# An antibody Fv against an iron-sulfur cluster biosynthesis protein

The binder covered a helix near the N-terminus of the target, an iron-sulfur cluster biosynthesis protein (or one domain of it), along with neighbouring strands and loops. This surface offered a prominent arginine, a hydrophobic patch and acidic edges. All structures and binding outcomes here were predicted from models, and none was measured.

Target: MLTLTDNATAIVSTLVSRQTEAPDAGLRIHSTATPDADGGARLAVLVTADPEPQDQVVEVSGTRLFLDEEAATALDDKVLDAGVDEEGAVSFAVMPQAQVA

Starting design: VH: EVQLQESGPSLVKPSQTLSLTCSVTGDSIRSNFYSWIRKFPGNKLEYMGYISFNGSTYYHPSLKSRISITRDTSKNQYYLQLNSVTTEDTATYYCASEIDFVWGAGTTVTVSS VL: DIVLTQSPATLSVTPGDSVSLSCRASQSNKKLFHWYQQKSHESPRLLIKYATTLSSGIPSRFSGSGSGTDFTLSINSVETEDFGMYFCQQHNKKPDTFGGGTKLEIK

The two are predicted to dock like this:
Amino acid sequence: MLTLTDNATAIVSTLVSRQTEAPDAGLRIHSTATPDADGGARLAVLVTADPEPQDQVVEVSGTRLFLDEEAATALDDKVLDAGVDEEGAVSFAVMPQAQVA
Amino acid sequence: EVQLQESGPSLVKPSQTLSLTCSVTGDSIRSNFYSWIRKFPGNKLEYMGYISFNGSTYYHPSLKSRISITRDTSKNQYYLQLNSVTTEDTATYYCASEIDFVWGAGTTVTVSS
Amino acid sequence: DIVLTQSPATLSVTPGDSVSLSCRASQSNKKLFHWYQQKSHESPRLLIKYATTLSSGIPSRFSGSGSGTDFTLSINSVETEDFGMYFCQQHNKKPDTFGGGTKLEIK
């Protein structure tokens, strides 16, 4: 199951709450047409009022992520981290979860 | 560690413009949502507005006609201007970072003749 | 605007007592709900974020619970440094709003 760091939770929840008043809004993570360097899907994000019909919906600390099929597969059992650089660009990093014995 | 400090006049006359500065250290003002919040006598808090990491602003509807929030990224500062003040604008003014949940110490502004 | 109603307005207790502070929202709210402590002449300090998550560096005697319209801050075994003002905040719908505060004072 995908989890978020505290910083990712704060950035995502603030982006969603500040950019829209739609009650079911969330951050959509989706594949793009442009593969990355090793042929895998490149993922992009956008704030949206509703999920697409086939999105997986994940709730984290009162905010929602909408994952398309490829994002759901790629992010399963991962940790999502986020930051905003000095140019104001939001970036995300994906990490493995720590194993629980 | 993000730190915020408010500065500006402690006394403003009615009908003048209140201008405050928030100095930010430990983070870039391009990397967060930064807000102004005020506390009236009697401890009532009012969210005044924010400036986002891309420079977009939001203002409380009751203040929209007379508030401005701006920034200077080269100084790592952001600013509050509140025009046409009255004694009802007497309050302690705080700047805050929304992602880090950090507030400045506050600066008390009295509007009086 | 979402109205946050805090109760009681004042809570007088002896150190060692356990207390609960209430914040009620006028509309159902996501867990974008935060609790702050403010002592005299200090900036507000975040205690609980997202209704239930303890902020870093905050003692474990503080906890948050609730969802929807009813939120609670609990302090187990109040210490002398805990006296002061407590505010709730909703961050879900613009404009952000705050409760009127609960003063926790020594009996």
């Amino acid at each position: 199951m995908l989890t978020l760091t505290d910083n990712a939770t704060a950035i995502v929840s603030t982006l969603v709450s500040r950019q829209t008043e739609a009650p079911d809004a969330g951050l959509r993570i989706h594949s793009t047409a442009t593969p990355d360097a090793d042929g895998g899907a490149r993922l992009a994000v956008l704030v949206t009022a509703d999920p697409e019909p086939q999105d997986q919906v994940v709730e984290v600390s009162g905010t929602r992520l909408f994952l398309d099929e490829e994002a759901a597969t790629a992010l399963d059992d991962k940790v999502l981290d986020a930051g905003v650089d000095e140019e104001g660009a939001v970036s995300f990093a994906v990490m493995p979860q720590a194993q629980v014995a | 560690e993000v730190q915020l400090q408010e500065s500006g006049p402690s006394l403003v006359k009615p009908s003048q413009t209140l201008s405050l500065t928030c100095s930010v250290t430990g983070d870039s003002i391009r990397s967060n949502f930064y807000s102004w919040i005020r506390k009236f006598p009697g401890n009532k808090l009012e969210y005044m507005g924010y400036i986002s990491f891309n420079g977009s602003t939001y203002y409380h509807p009751s203040l929209k006609s007379r508030i401005s929030i701006t920034r200077d990224t080269s100084k790592n500062q952001y600013y509050l201007q509140l025009n046409s003040v009255t004694t009802e604008d007497t309050a302690t003014y705080y700047c805050a970072s929304e992602i880090d949940f950090v507030w400045g110490a506050g600066t008390t502004v009295t509007v009086s003749s | 605007d979402i109205v946050l109603t805090q109760s009681p307005a004042t809570l007088s207790v002896t150190p060692g007592d356990s207390v609960s502070l209430s914040c009620r929202a006028s509309q159902s709210n996501k867990k974008l709900f935060h609790w702050y402590q403010q002592k005299s002449h200090e900036s507000p300090r975040l205690l609980i974020k997202y209704a239930t998550t303890l902020s870093s560096g905050i003692p474990s005697r503080f906890s948050g619970s609730g969802s929807g319209t009813d939120f609670t801050l609990s302090i187990n075994s109040v210490e002398t440094e805990d006296f002061g003002m407590y505010f709730c905040q909703q961050h879900n719908k613009k404009p952000d709003t705050f409760g009127g505060g609960t003063k926790l004072e020594i009996k």

H: and L: mark the binder's heavy and light chains, each numbered sequentially, and target residues have no prefix. Each variant was built on and compared with the reference, the best design up to that point.

## F to L at position H:53

H:F53, in CDR-H2, rested against L15, V84, G88 and V90. With leucine there, computed binding went up sharply, and the variant became the reference.

Of that patch, leucine touched only V84. Nearby, H:S28 gained a hydrogen bond to the E86 backbone, while H:R30 lost its bonds to the E86 and E87 backbone. A smaller hydrophobic side chain may have let the neighbouring loops settle better.

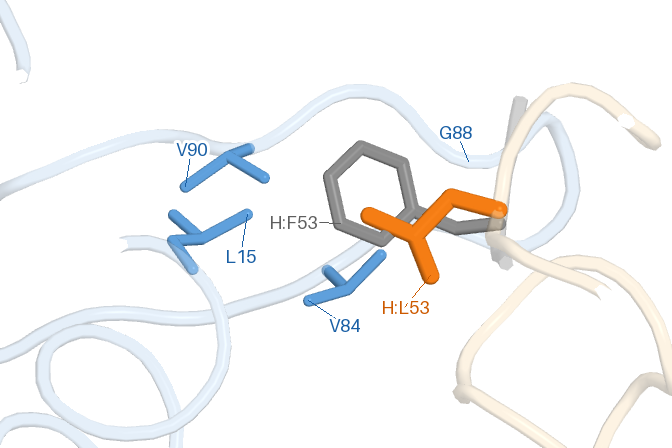
F to L at position H:53 beside L15, V84, G88 and V90, with the old side chain gray, the new one orange and target residues blue. Here and below, any dashes link polar atoms that lie close in one sampled model; the text goes by what most predictions agree on, which may be fewer bonds.

## S to Y at position H:31

H:S31, in CDR-H1, lay against V84 and hydrogen-bonded to the D85 backbone. Tyrosine was computed to be strongly unfavorable and was dropped.

The complex could not be modelled reliably. Serine sat close to the target's strand, probably leaving too little room for a ring.

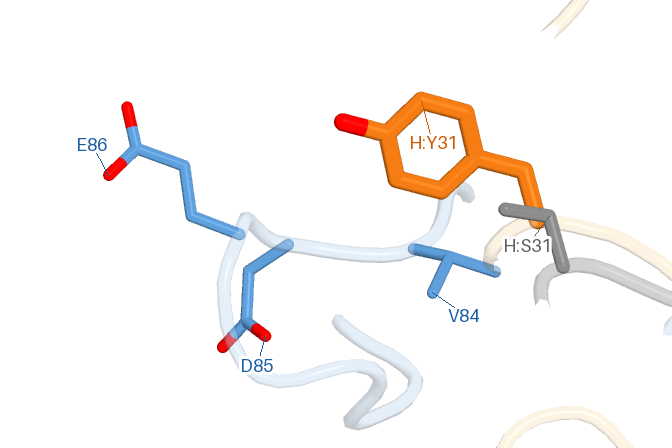
S to Y at position H:31, with V84, D85 and E86.

## R to T at H:30, Y to R at H:50, I to L at H:99, L to I at L:32

H:R30 had touched E86 and E87, H:Y50 had packed against R18 and bonded to its backbone, H:I99 had covered A10, I11 and T14, and L:L32 had met G62. Computed binding fell steeply, so the reference stayed.

No dependable pose emerged. An arginine facing R18 could have been repelled, but no substitution was tested separately.

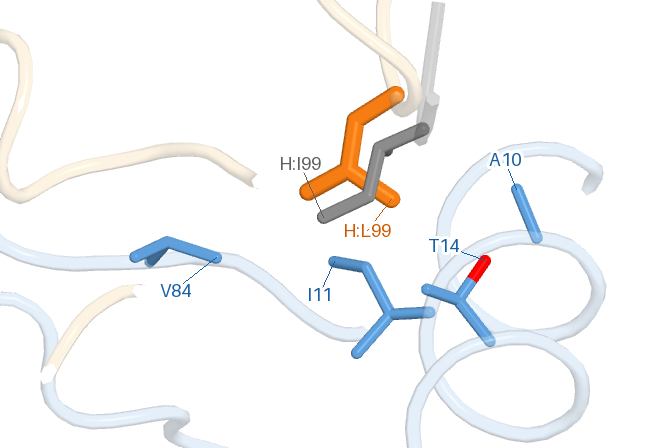
I to L at position H:99, with A10, I11, T14 and V84.

## L to E at H:53, E to T at H:98, L to I at L:32, Y to W at L:50

H:L53 had contacted V84, H:E98 had formed a salt bridge with R18, and L:L32 had touched G62. L:Y50 had lain against T9 and S61 and hydrogen-bonded to S13. The set was computed to be highly unfavorable and was discarded.

The binder shifted, placing H:E53 on S91, L:I32 on T5, and L:W50 against V79, M95 and Q97. Removing a charge partner of R18 and putting an acid on the hydrophobic patch may both have undermined the original placement.

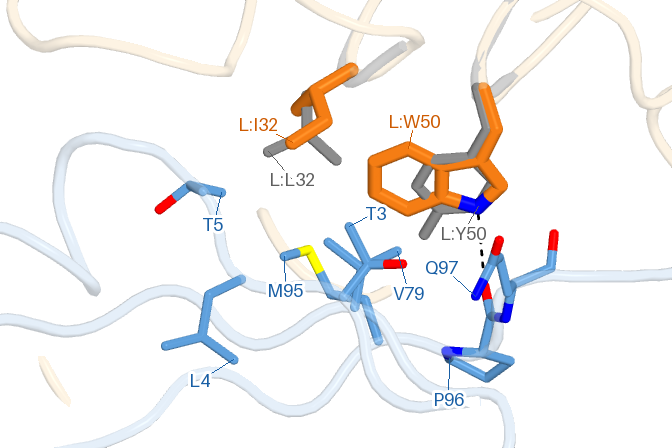
Y to W at L:50 and L to I at L:32, with T3, L4, T5, V79, M95, P96 and Q97, the reference superimposed on the variant's pose.

## H to N at position L:91

L:H91, in CDR-L3, hydrogen-bonded to S17 and R18. Asparagine left computed binding essentially unchanged and was not adopted.

It only grazed those residues, suggesting that the histidine's bonds added little while other side chains held R18.

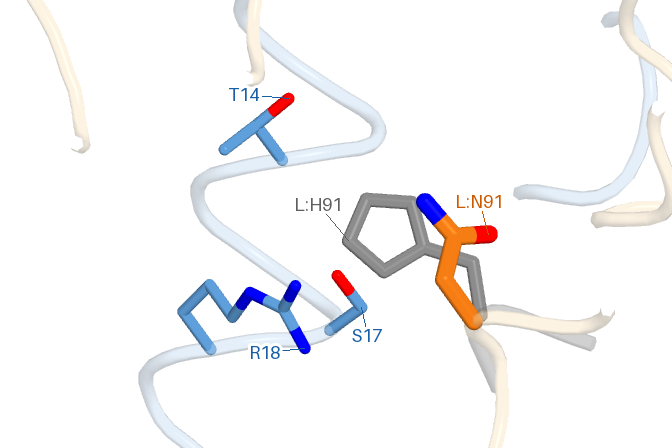
H to N at position L:91, with T14, S17 and R18.

## Y to R at H:34, K to E at L:31

H:Y34 had no consistent target contact, and L:K31 only brushed G62. Computed binding went up, and both substitutions entered the reference.

H:R34 also stayed clear of the target, while L:E31 skimmed S61 and G62. These contacts did not explain the gain.

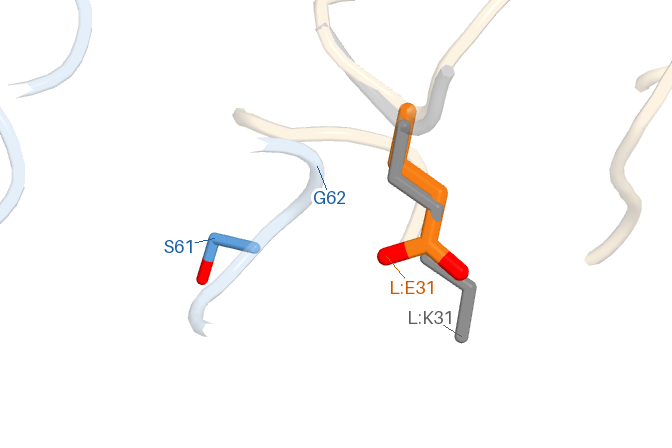
K to E at position L:31, with S61 and G62.

## S to T at H:28, T to M at L:53, H to F at L:91, N to D at L:92

H:S28 had bonded to the E86 backbone and L:H91 to S17 and R18, while L:T53 had grazed S61 and L:N92 had grazed S17. Computed binding held level, and the reference was retained.

Threonine preserved the E86 bond, as its hydroxyl would allow. L:F91 leaned on S17 without hydrogen bonding, L:M53 made only glancing contacts, and L:D92 made no steady one. These positions seemed tolerant, though gains and losses could have cancelled.

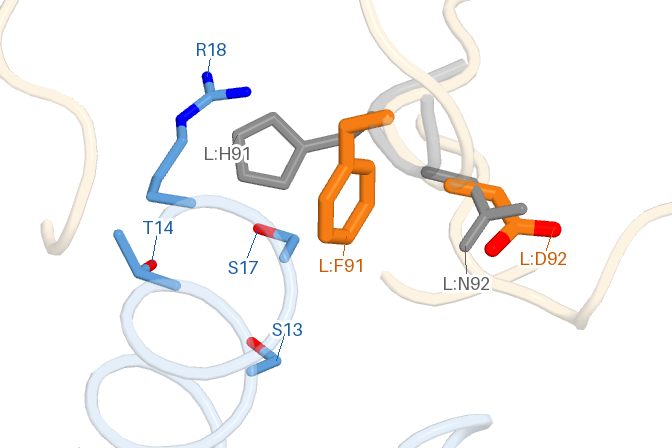
H to F at L:91 and N to D at L:92, with S13, T14, S17 and R18.

## S to N at H:31, D to E at L:96

H:S31 had sat against V84, and L:D96 had paired with R18. Together the substitutions sent computed binding far down, and neither was kept.

Both new residues retained those contacts, but H:R30 lost a salt bridge to E87, H:S28 its packing against E86, and L:H91 its bond to S17. Either larger side chain may have nudged its neighbours out of place.

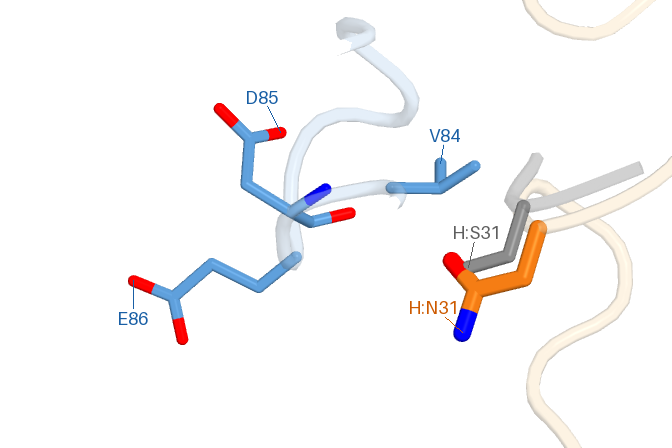
S to N at position H:31, with V84, D85 and E86.

## L to Y at position H:53

H:L53 touched V84. Tyrosine was computed to be markedly unfavorable, so leucine remained.

The ring reached L15, V84, G88 and V90, as phenylalanine had, while H:I99 lost T14 and L:K94 lost E21. Both aromatics covered more of the patch than leucine yet fared worse, suggesting that their bulk compromised the fit elsewhere.

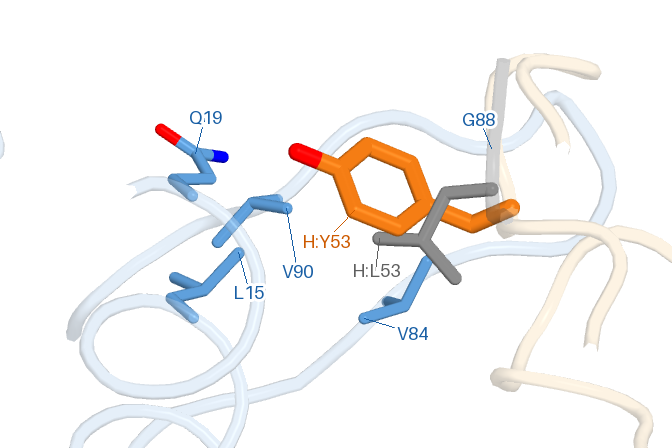
L to Y at position H:53, with L15, Q19, V84, G88 and V90.

## Y to H at position H:50

H:Y50 lay against R18 and hydrogen-bonded to its backbone. Computed binding hardly moved with histidine, and tyrosine stayed.

Histidine kept the packing without the bond, so a ring against the arginine may have mattered more than the hydroxyl.

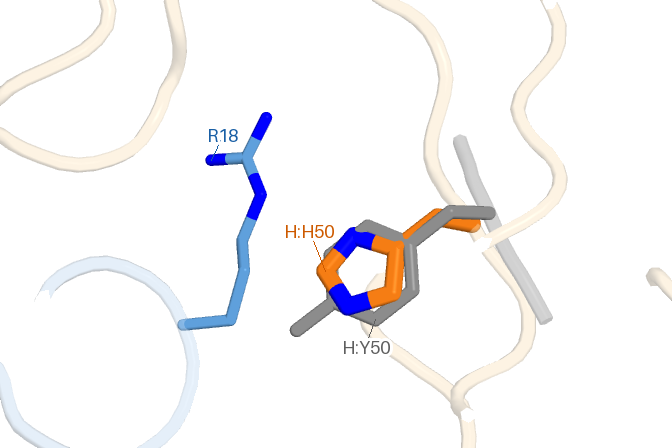
Y to H at position H:50, with R18.

## S to N at H:28, S to T at H:31, F to L at H:33, Y to N at L:50

H:S28 had contacted E86, and H:S31 had contacted V84. H:F33 had covered T14, L15 and R18, and L:Y50 had covered T9, S13 and S61. A large drop in computed binding ruled the variant out.

Its placement was too uncertain to assign contacts. Stripping aromatic rings from the helix was a plausible cause, as was crowding at H:31.

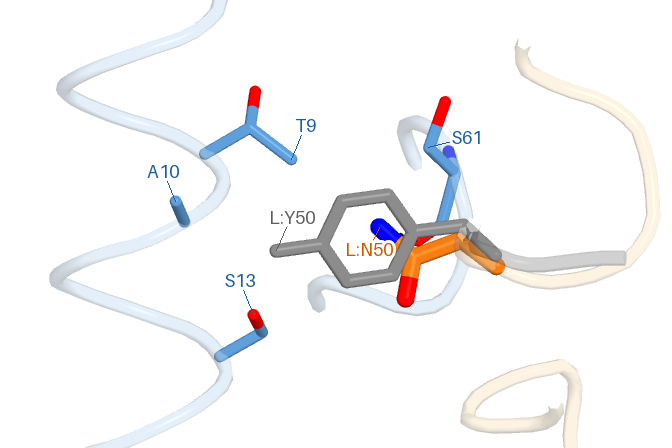
Y to N at position L:50, with T9, A10, S13 and S61.

## E to D at H:98, K to R at L:30, F to L at L:33, K to R at L:93

H:E98 had paired with R18, and L:K30 had touched P23 and bonded to its backbone. L:F33 had no steady contact, and L:K93 had brushed E21. The combination was computed to be favorable and became the reference.

H:D98 kept the R18 salt bridge, L:R93 met P23, and L:L33 remained out of contact. L:R30 formed salt bridges with D24 and E59, bonded to the backbone of P23 and G62, and rested against R64. L:E31 also bonded to the G62 backbone, though it came near the like-charged E59. Arginine's broad guanidinium group plausibly suited this acidic edge, but its contribution was not isolated.

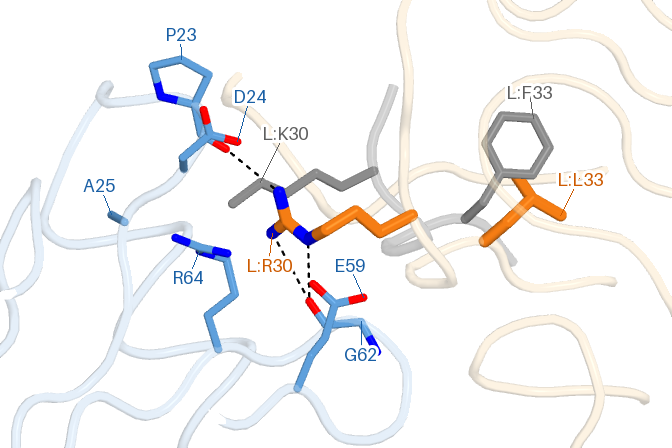
K to R at L:30 and F to L at L:33, with P23, D24, A25, E59, G62 and R64.

## S to Y at H:28, Y to D at H:50, L to N at H:53, E to L at L:31

H:S28 had contacted E86, H:Y50 had held R18, H:L53 had touched V84 and G88, and L:E31 had met S61 and G62. Computed binding went down substantially, and the set was rejected.

H:Y28 bonded to E86, H:N53 bonded to the G88 backbone, and L:L31 touched S61 but lost G62. H:D50 gained a salt bridge to R18, while H:D98 and H:Y47 lost their bonds to it. The added acid may have disrupted a better arrangement around the arginine, and asparagine gave up hydrophobic contact with V84.

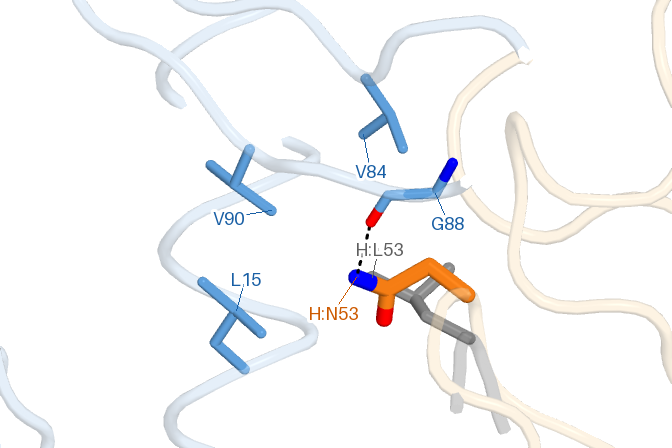
L to N at position H:53, with L15, V84, G88 and V90.

## F to D at H:33, R to Y at L:30, Y to L at L:50, R to K at L:93

H:F33 had covered T14, L15 and R18, and L:R30 had bridged D24 and E59. L:Y50 had contacted T9, S13 and S61, and L:R93 had touched P23. This variant was computed to be very unfavorable and went no further.

No trustworthy complex was obtained. A charge beside L15, the missing rings and the loss of arginine at the acidic edge could each have contributed.

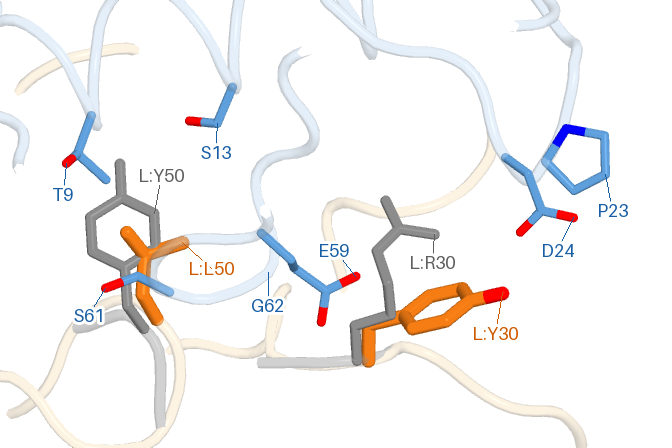
R to Y at L:30 and Y to L at L:50, superimposed on the reference pose, with T9, S13, P23, D24, E59, S61 and G62.

## Y to F at H:50, I to V at H:99, R to H at L:30, D to Y at L:96

H:Y50 and L:D96 had held R18, H:I99 had covered A10, I11 and T14, and L:R30 had paired with D24 and E59. Computed binding dropped heavily, leaving the reference in place.

The model gave no reliable placement. Removing charged partners of both R18 and the acidic edge was a likely, though unseparated, cause.

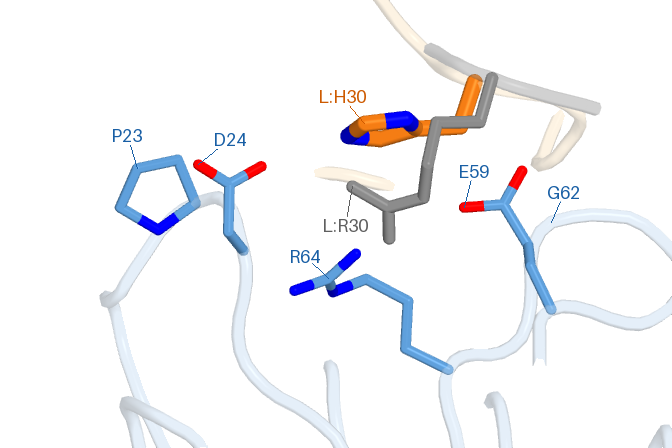
R to H at position L:30, superimposed on the reference pose, with P23, D24, E59, G62 and R64.

## The best design

Final design: VH: EVQLQESGPSLVKPSQTLSLTCSVTGDSIRSNFRSWIRKFPGNKLEYMGYISLNGSTYYHPSLKSRISITRDTSKNQYYLQLNSVTTEDTATYYCASDIDFVWGAGTTVTVSS VL: DIVLTQSPATLSVTPGDSVSLSCRASQSNRELLHWYQQKSHESPRLLIKYATTLSSGIPSRFSGSGSGTDFTLSINSVETEDFGMYFCQQHNRKPDTFGGGTKLEIK

This design carried H:L53, H:R34, H:D98, L:R30, L:E31, L:L33 and L:R93. Its computed binding was far above that of the start, and its interface was predicted with confidence.

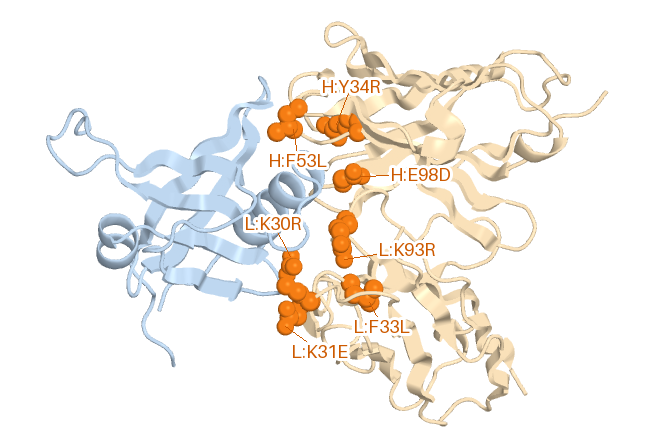
The final complex, with the target pale blue, the binder pale orange and side chains that differ from the start as orange spheres.

## What the target wanted

The predictions favored surrounding R18 with acids at H:98 and L:96, a hydrogen bond from H:Y47, and a ring at H:50, where tyrosine and histidine both served. H:F33, H:I99 and L:Y50 covered the helix, and arginines at L:30 and H:30 met the acidic edges. Much of this support came from combined substitutions, so individual roles remained inferred.

The clearest preferences were for a medium aliphatic side chain at H:53 and a small serine at H:31, while L:91 was permissive. The predictions argued against aromatic bulk at H:53 and H:31 and, less directly, against polar residues on the hydrophobic patch, removing rings from the helix, or disturbing the acids around R18.